Designing a minibinder for the repressor SdpR

A tryptophan sits on a helix of the bacterial transcriptional repressor SdpR, our target, in a mostly helical site where nonpolar side chains lie among charged ones. We compare variants of a 94-residue minibinder against this site. All structures and effects described here come from computer prediction, not measurement, and real binding may differ.

Target sequence: MDVIGALAEPARRRIAEVLLTGDASVGDLVDALRMSQPAVSKHLRVLRDAGVVTVRAHAQQRIYHLEAGPFRQLDAWLTPYRRLWSRHRDALGEHLLEEEP

Starting binder: SESPPVALIAILAVALKIAKDDAFVSRILAKQIAPPADMFLLQGLTGTPEDRRQVLKYFEEIKETAEEIAKKNPSPEVQEALNKAKKYIKILKS

Each round makes one replacement in the working design, the best binder so far. A replacement is carried forward only where we say so.

1. The binder's Lys17, on its first helix, forms a salt bridge with target Glu17 and rests against Leu20. If I may ask, does K17W loosen the binder's hold? Yes, the predicted hold is greatly reduced. The binder can no longer be placed on the target with confidence, probably because tryptophan gives up the charge pairing and adds a bulky ring.

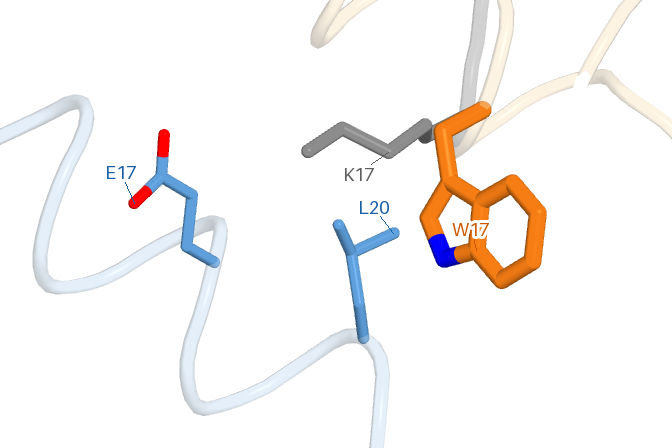
K17W is shown with the old side chain in gray, the new one in orange, and target Glu17 and Leu20 in blue. The close-ups each come from a single predicted structure, whose polar contacts are dashed; the text counts only contacts that most of the models share.

2. What happens to binding with I18E, which replaces a first-helix isoleucine nestled against target Leu66, Ala68 and Phe71? Predicted binding deteriorates sharply. No reliable arrangement of the complex emerges. Burying a carboxylate in this nonpolar patch would strip away its water with little in return, which is the likely problem.

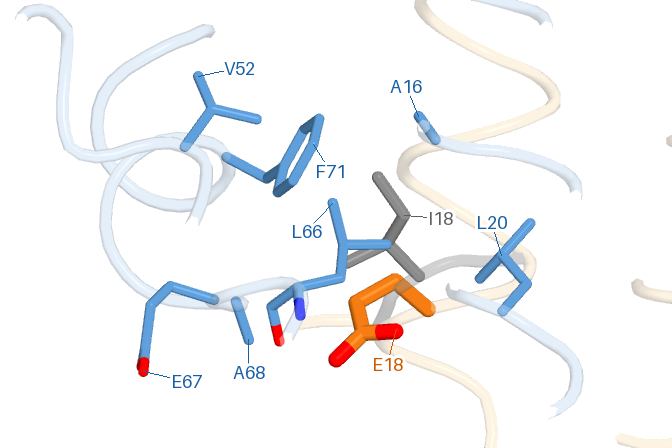
I18E is shown with target residues including Leu20, Leu66, Ala68 and Phe71.

3. The binder's Val14, also on the first helix, touches target Arg13. Does V14L cost us anything? No, it gains predicted binding, and Leu14 joins the working design. Leucine keeps the contact and also reaches target Leu7, Ala16 and Glu17, apparently filling space that valine is too short to occupy.

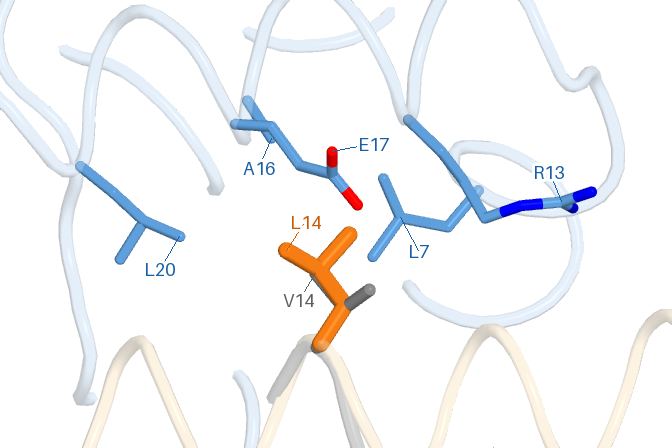
V14L appears among target Leu7, Arg13, Ala16, Glu17 and Leu20.

4. Does L14S, which removes that leucine from among target Leu7, Arg13, Ala16 and Glu17, reduce the hold? Yes, the modelled hold is far weaker. Serine only grazes Leu7 and Arg13, and binder Ile18 loses target Ala68, although binder Ile11 gains target Ala8. Together, valine, leucine and serine suggest that this position rewards nonpolar reach.

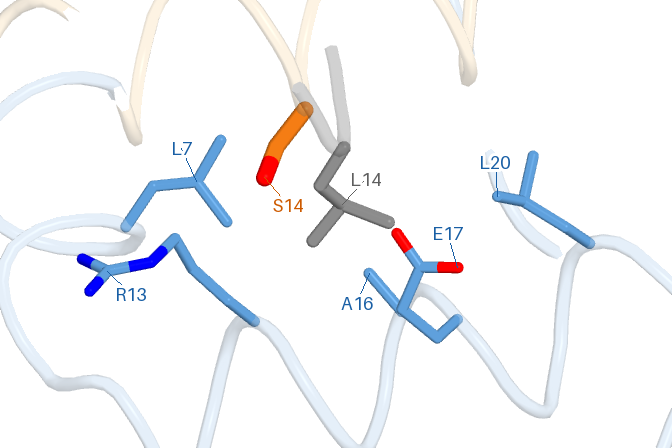
L14S is drawn with target Leu7, Arg13, Ala16, Glu17 and Leu20.

5. The binder's Leu8, early in the first helix, just brushes target Leu78. What happens when the binder carries L8V? Binding is predicted to deteriorate. Valine settles against target Tyr81, so the contacts alone do not explain the decline. Its lower preference for helices may contribute.

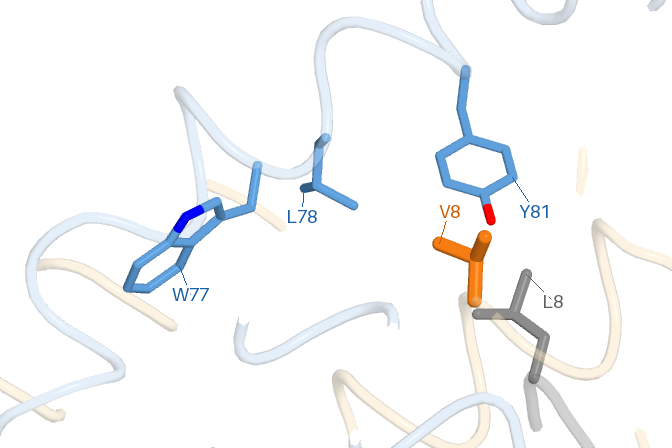
L8V appears beside target Trp77, Leu78 and Tyr81.

6. In the working design, Pro36 on the second helix has no consistent contact with the target. Is there a price for P36F? No, computed binding improves, and we keep Phe36. Its ring lies against target Leu78, Tyr81, Arg82 and Trp85, the tryptophan we began with. It probably helps by covering a largely nonpolar surface that proline leaves open.

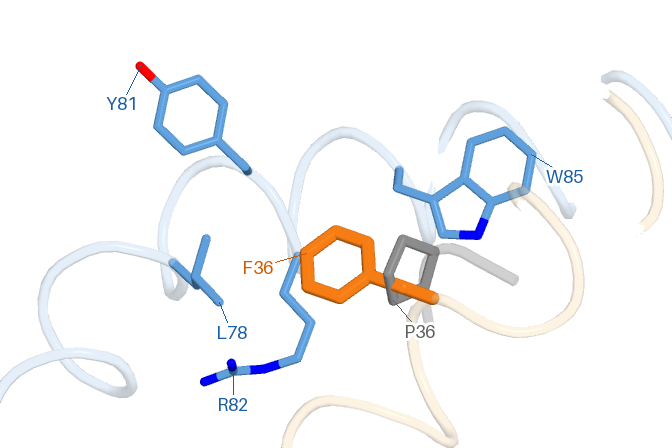
P36F is shown with target Leu78, Tyr81, Arg82 and Trp85.

7. May I ask whether F36W, enlarging the ring that meets target Leu78, Tyr81, Arg82 and Trp85, weakens the hold? No, the predicted hold is about the same, and Phe36 stays. Tryptophan touches the same residues, suggesting that phenylalanine already covers the useful surface.

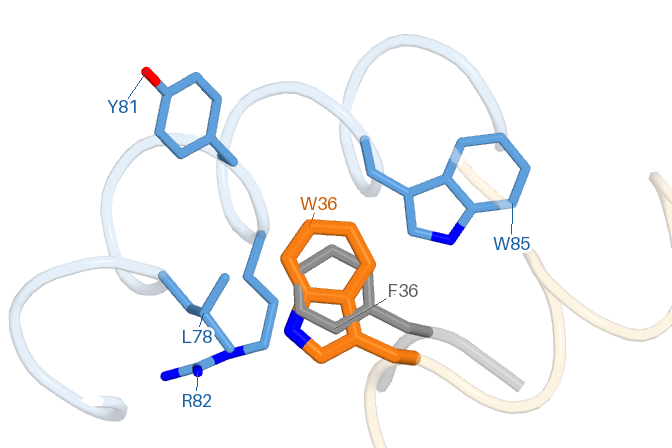
F36W is drawn against target Leu78, Tyr81, Arg82 and Trp85.

8. The binder's Leu12, on the first helix, only skims target Leu74 and Leu78. How does binding respond to L12K? It is expected to deteriorate greatly. Lysine grazes Leu78, and binder Leu8 gains contact there, but binder Gln32 loses both that contact and its hydrogen bond to target Asp75. A charge in these nonpolar surroundings may unsettle the neighboring interface.

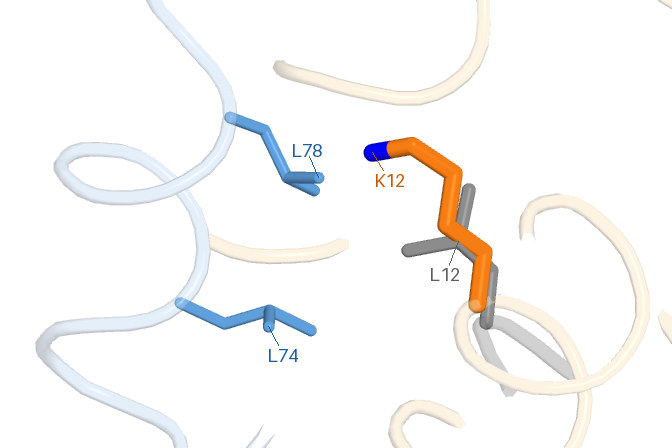
L12K appears near target Leu74 and Leu78.

9. Does L12I, at the same lightly touching position near target Leu74 and Leu78, cost us binding? No, predicted binding holds about level, and Leu12 remains. Isoleucine makes the same faint contacts. Set beside lysine, it suggests that nonpolar character matters more here than exact shape.

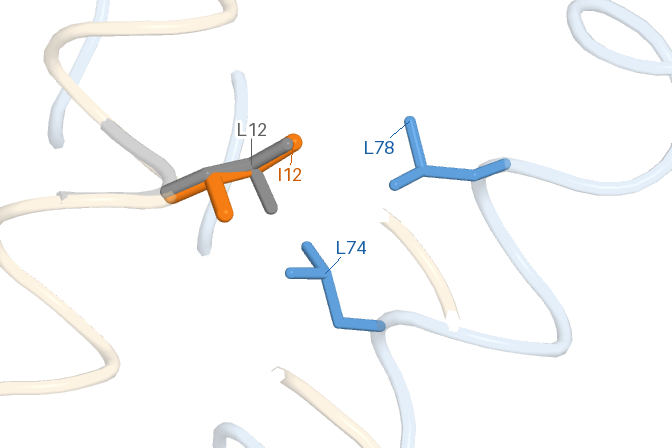
L12I is shown beside target Leu74 and Leu78.

10. The binder's Gln32, on the second helix, hydrogen-bonds to target Asp75 and Arg82 and lies against Asp75 and Leu78. Does Q32K loosen the grip? Yes, the modelled grip is much weaker. Lysine forms a salt bridge with Asp75 and adds target Leu74, but brings its positive charge close to Arg82. Other contacts shift, with binder Pro35 losing Arg82. A neutral amide probably fits better because it can partner both the acid and the base.

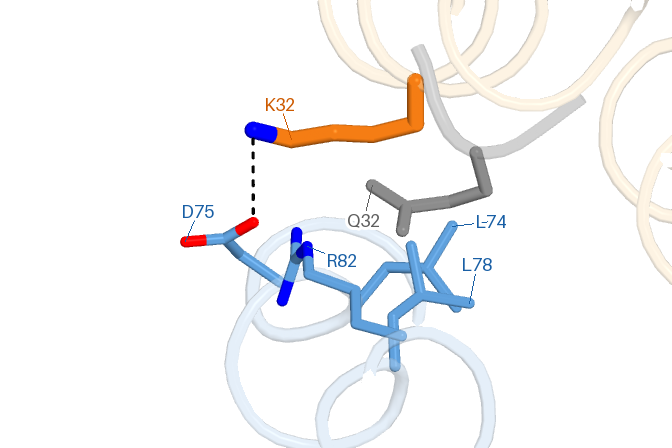
Q32K is drawn with target Leu74, Asp75, Leu78 and Arg82.

11. What becomes of binding with A10D, which replaces a first-helix alanine resting on target Arg13? Predicted binding declines. Aspartate forms a salt bridge with Arg13 but sits near the negative target Glu17, and binder Ile11 loses target Ile4. Repulsion and lost packing may outweigh the new pairing.

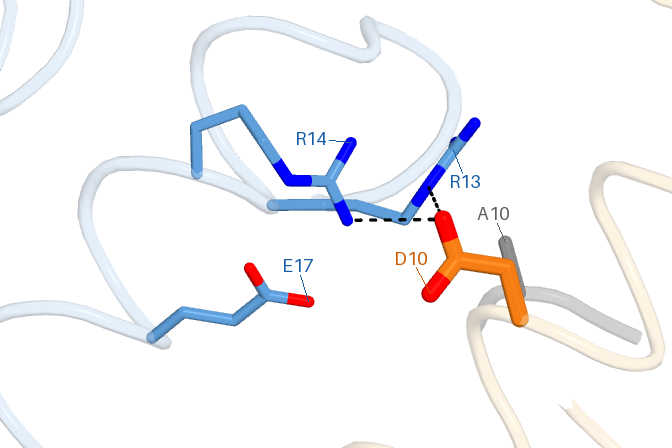
A10D appears with target Arg13, Arg14 and Glu17.

12. The binder's Lys31, on the second helix, hardly reaches target Asp75. Do we lose anything with K31R? No, computed binding is essentially unchanged, so Lys31 stays. Arginine forms a salt bridge with Asp75, and another appears between binder Asp38 and target Arg89. Such pairs may add little where water competes for the charges.

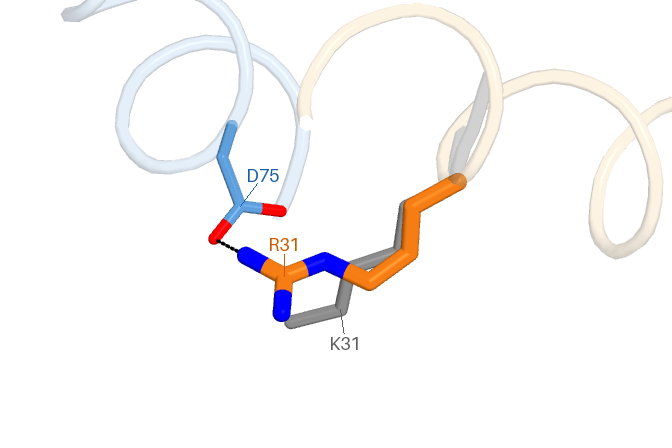
K31R is shown next to target Asp75.

13. The binder's Ile11, on the first helix, fits against target Ile4 and Leu7. Might I ask whether I11Y reduces the hold? Yes, the predicted hold falls steeply. Tyrosine keeps both partners, adds target Val3, Phe71 and Leu74, and hydrogen-bonds to the Val3 backbone. These added contacts do not explain the result, though the large ring may crowd a space better suited to isoleucine.

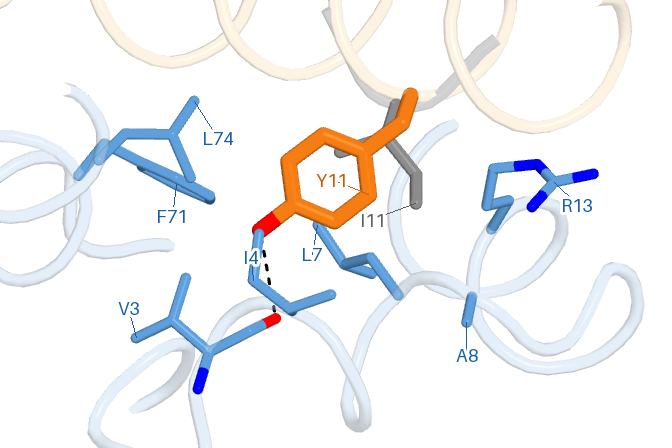
I11Y is drawn among target residues including Val3, Ile4, Leu7, Phe71 and Leu74.

14. The binder's Glu2, in the opening loop, forms a salt bridge with target Arg13. What happens with E2W? Binding is predicted to deteriorate severely. Tryptophan finds no lasting partner on the target. The lost charge pair is the likely cause, and a new contact between binder Leu8 and target Leu78 does not make up for it.

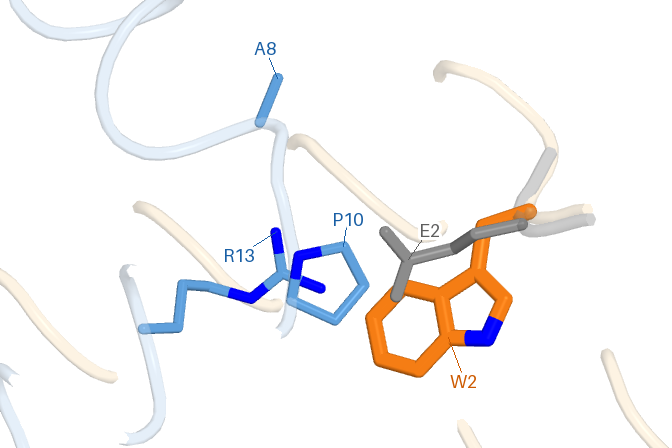
E2W appears with target Ala8, Pro10 and Arg13.

15. Does D38E, lengthening a second-helix aspartate that leans on target Arg89, carry a cost? No, modelled binding holds roughly steady, and we retain Asp38. Glutamate makes a salt bridge with Arg89, but this pairing at the edge of the site seems to be worth little.

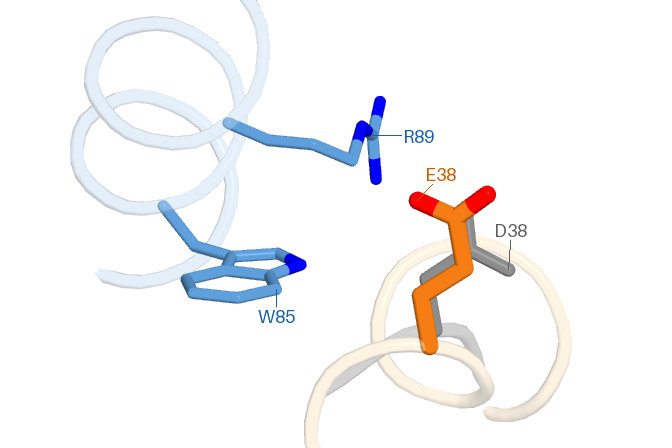
D38E is shown near target Trp85 and Arg89.

16. The binder's Met39, on the second helix, lies against target Trp85. Does M39E weaken the hold? Yes, the predicted hold is reduced. Glutamate still touches Trp85, and binder Pro5 now does too. A carboxylate is presumably a poorer companion for the aromatic ring than nonpolar methionine.

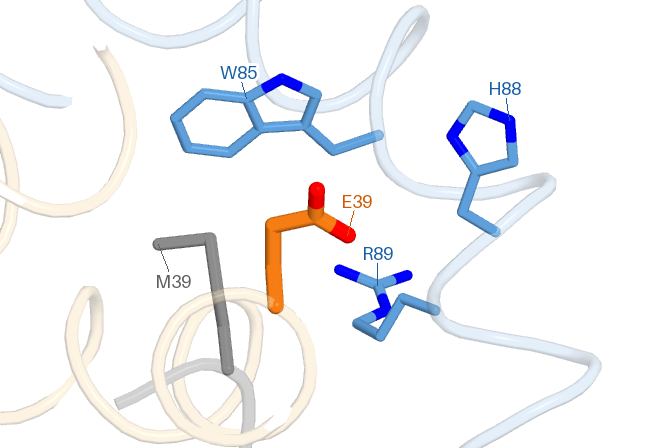
M39E is drawn beside target Trp85, His88 and Arg89.

17. Where does binding go with F24I, which replaces a second-helix ring lying along target Arg72? It is expected to stay about level, and Phe24 remains. Isoleucine makes only glancing contact with Arg72, which suggests that close packing by this position contributes little.

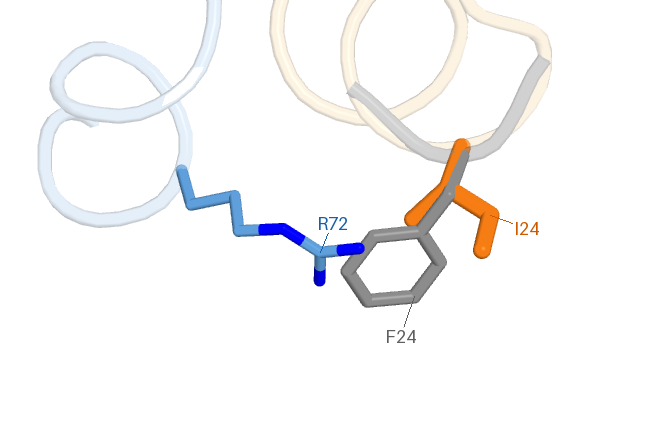
F24I appears beside target Arg72.

18. The binder's Ile18 now sits among target Leu20, Leu66, Ala68 and Phe71. Does I18M cost us anything? Yes, predicted binding drops. Methionine meets the same residues, while binder Leu14 gains target Leu20 and binder Leu29 loses target Leu74. The contacts give no clear cause, but the stiffer, branched isoleucine may fit this patch more snugly.

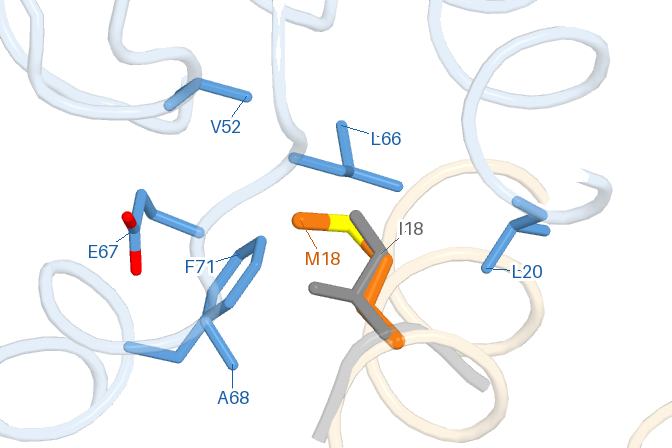
I18M is shown with target residues including Leu20, Leu66, Ala68 and Phe71.

19. The binder's Leu29, on the second helix, contacts target Phe71 and Leu74. If you don't mind my asking, does L29V loosen the hold? No, the predicted hold becomes firmer, and Val29 enters the working design. Valine keeps only Leu74, while binder Val25 gains target Ala68 and binder Gln32 gains Leu74. The smaller side chain may let the helix settle more closely.

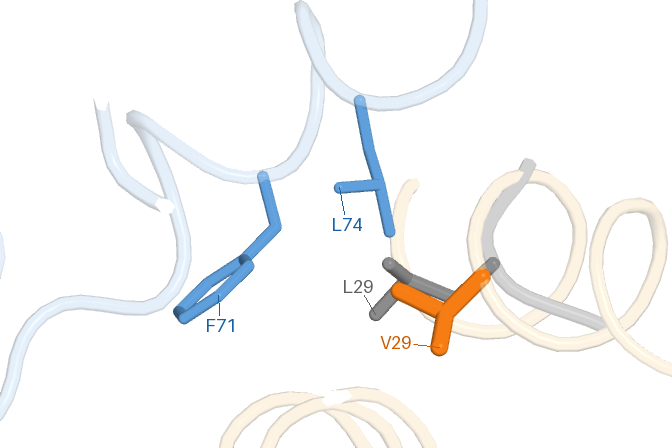
L29V is drawn with target Phe71 and Leu74.

The best design overall carries V14L, P36F and L29V. Its predicted binding is far better than that of the starting binder, and its interface is modelled with confidence.

Final binder: SESPPVALIAILALALKIAKDDAFVSRIVAKQIAPFADMFLLQGLTGTPEDRRQVLKYFEEIKETAEEIAKKNPSPEVQEALNKAKKYIKILKS

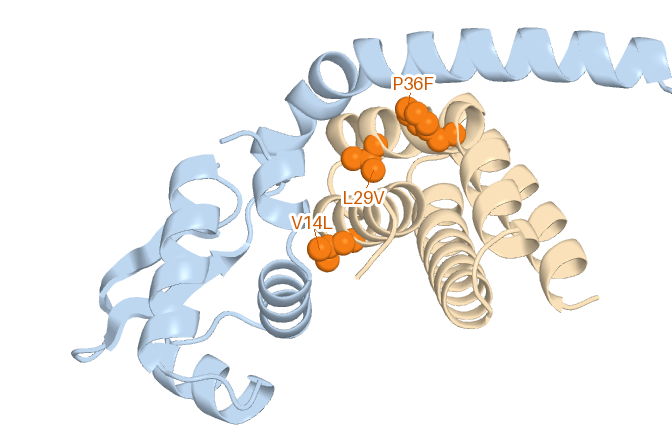
The whole final complex is shown with the target in pale blue, the binder in pale orange, and the side chains changed by V14L, L29V and P36F as orange spheres.

What, then, does this target want from a binder? On the first helix, the predictions favor nonpolar side chains of well-matched size: Ile11 against target Ile4 and Leu7, Leu14 reaching target Leu7 and Ala16, and Ile18 on target Leu66, Ala68 and Phe71. Leucine is preferred to valine at binder position 8, and either leucine or isoleucine serves at 12. On the second helix, they favor a compact valine at 29, an aromatic ring at 36 against target Tyr81 and Trp85, and methionine over glutamate at 39.

The favored polar contacts pair binder Glu2 with target Arg13, binder Lys17 with target Glu17, and the binder's neutral Gln32 with target Asp75 and Arg82. Binder positions 24, 31 and 38 tolerate the replacements tried. The predictions argue against placing charges on nonpolar patches, putting a bulky ring at binder position 2, 11 or 17, shrinking position 14, or gaining a salt bridge at the price of a nearby like charge.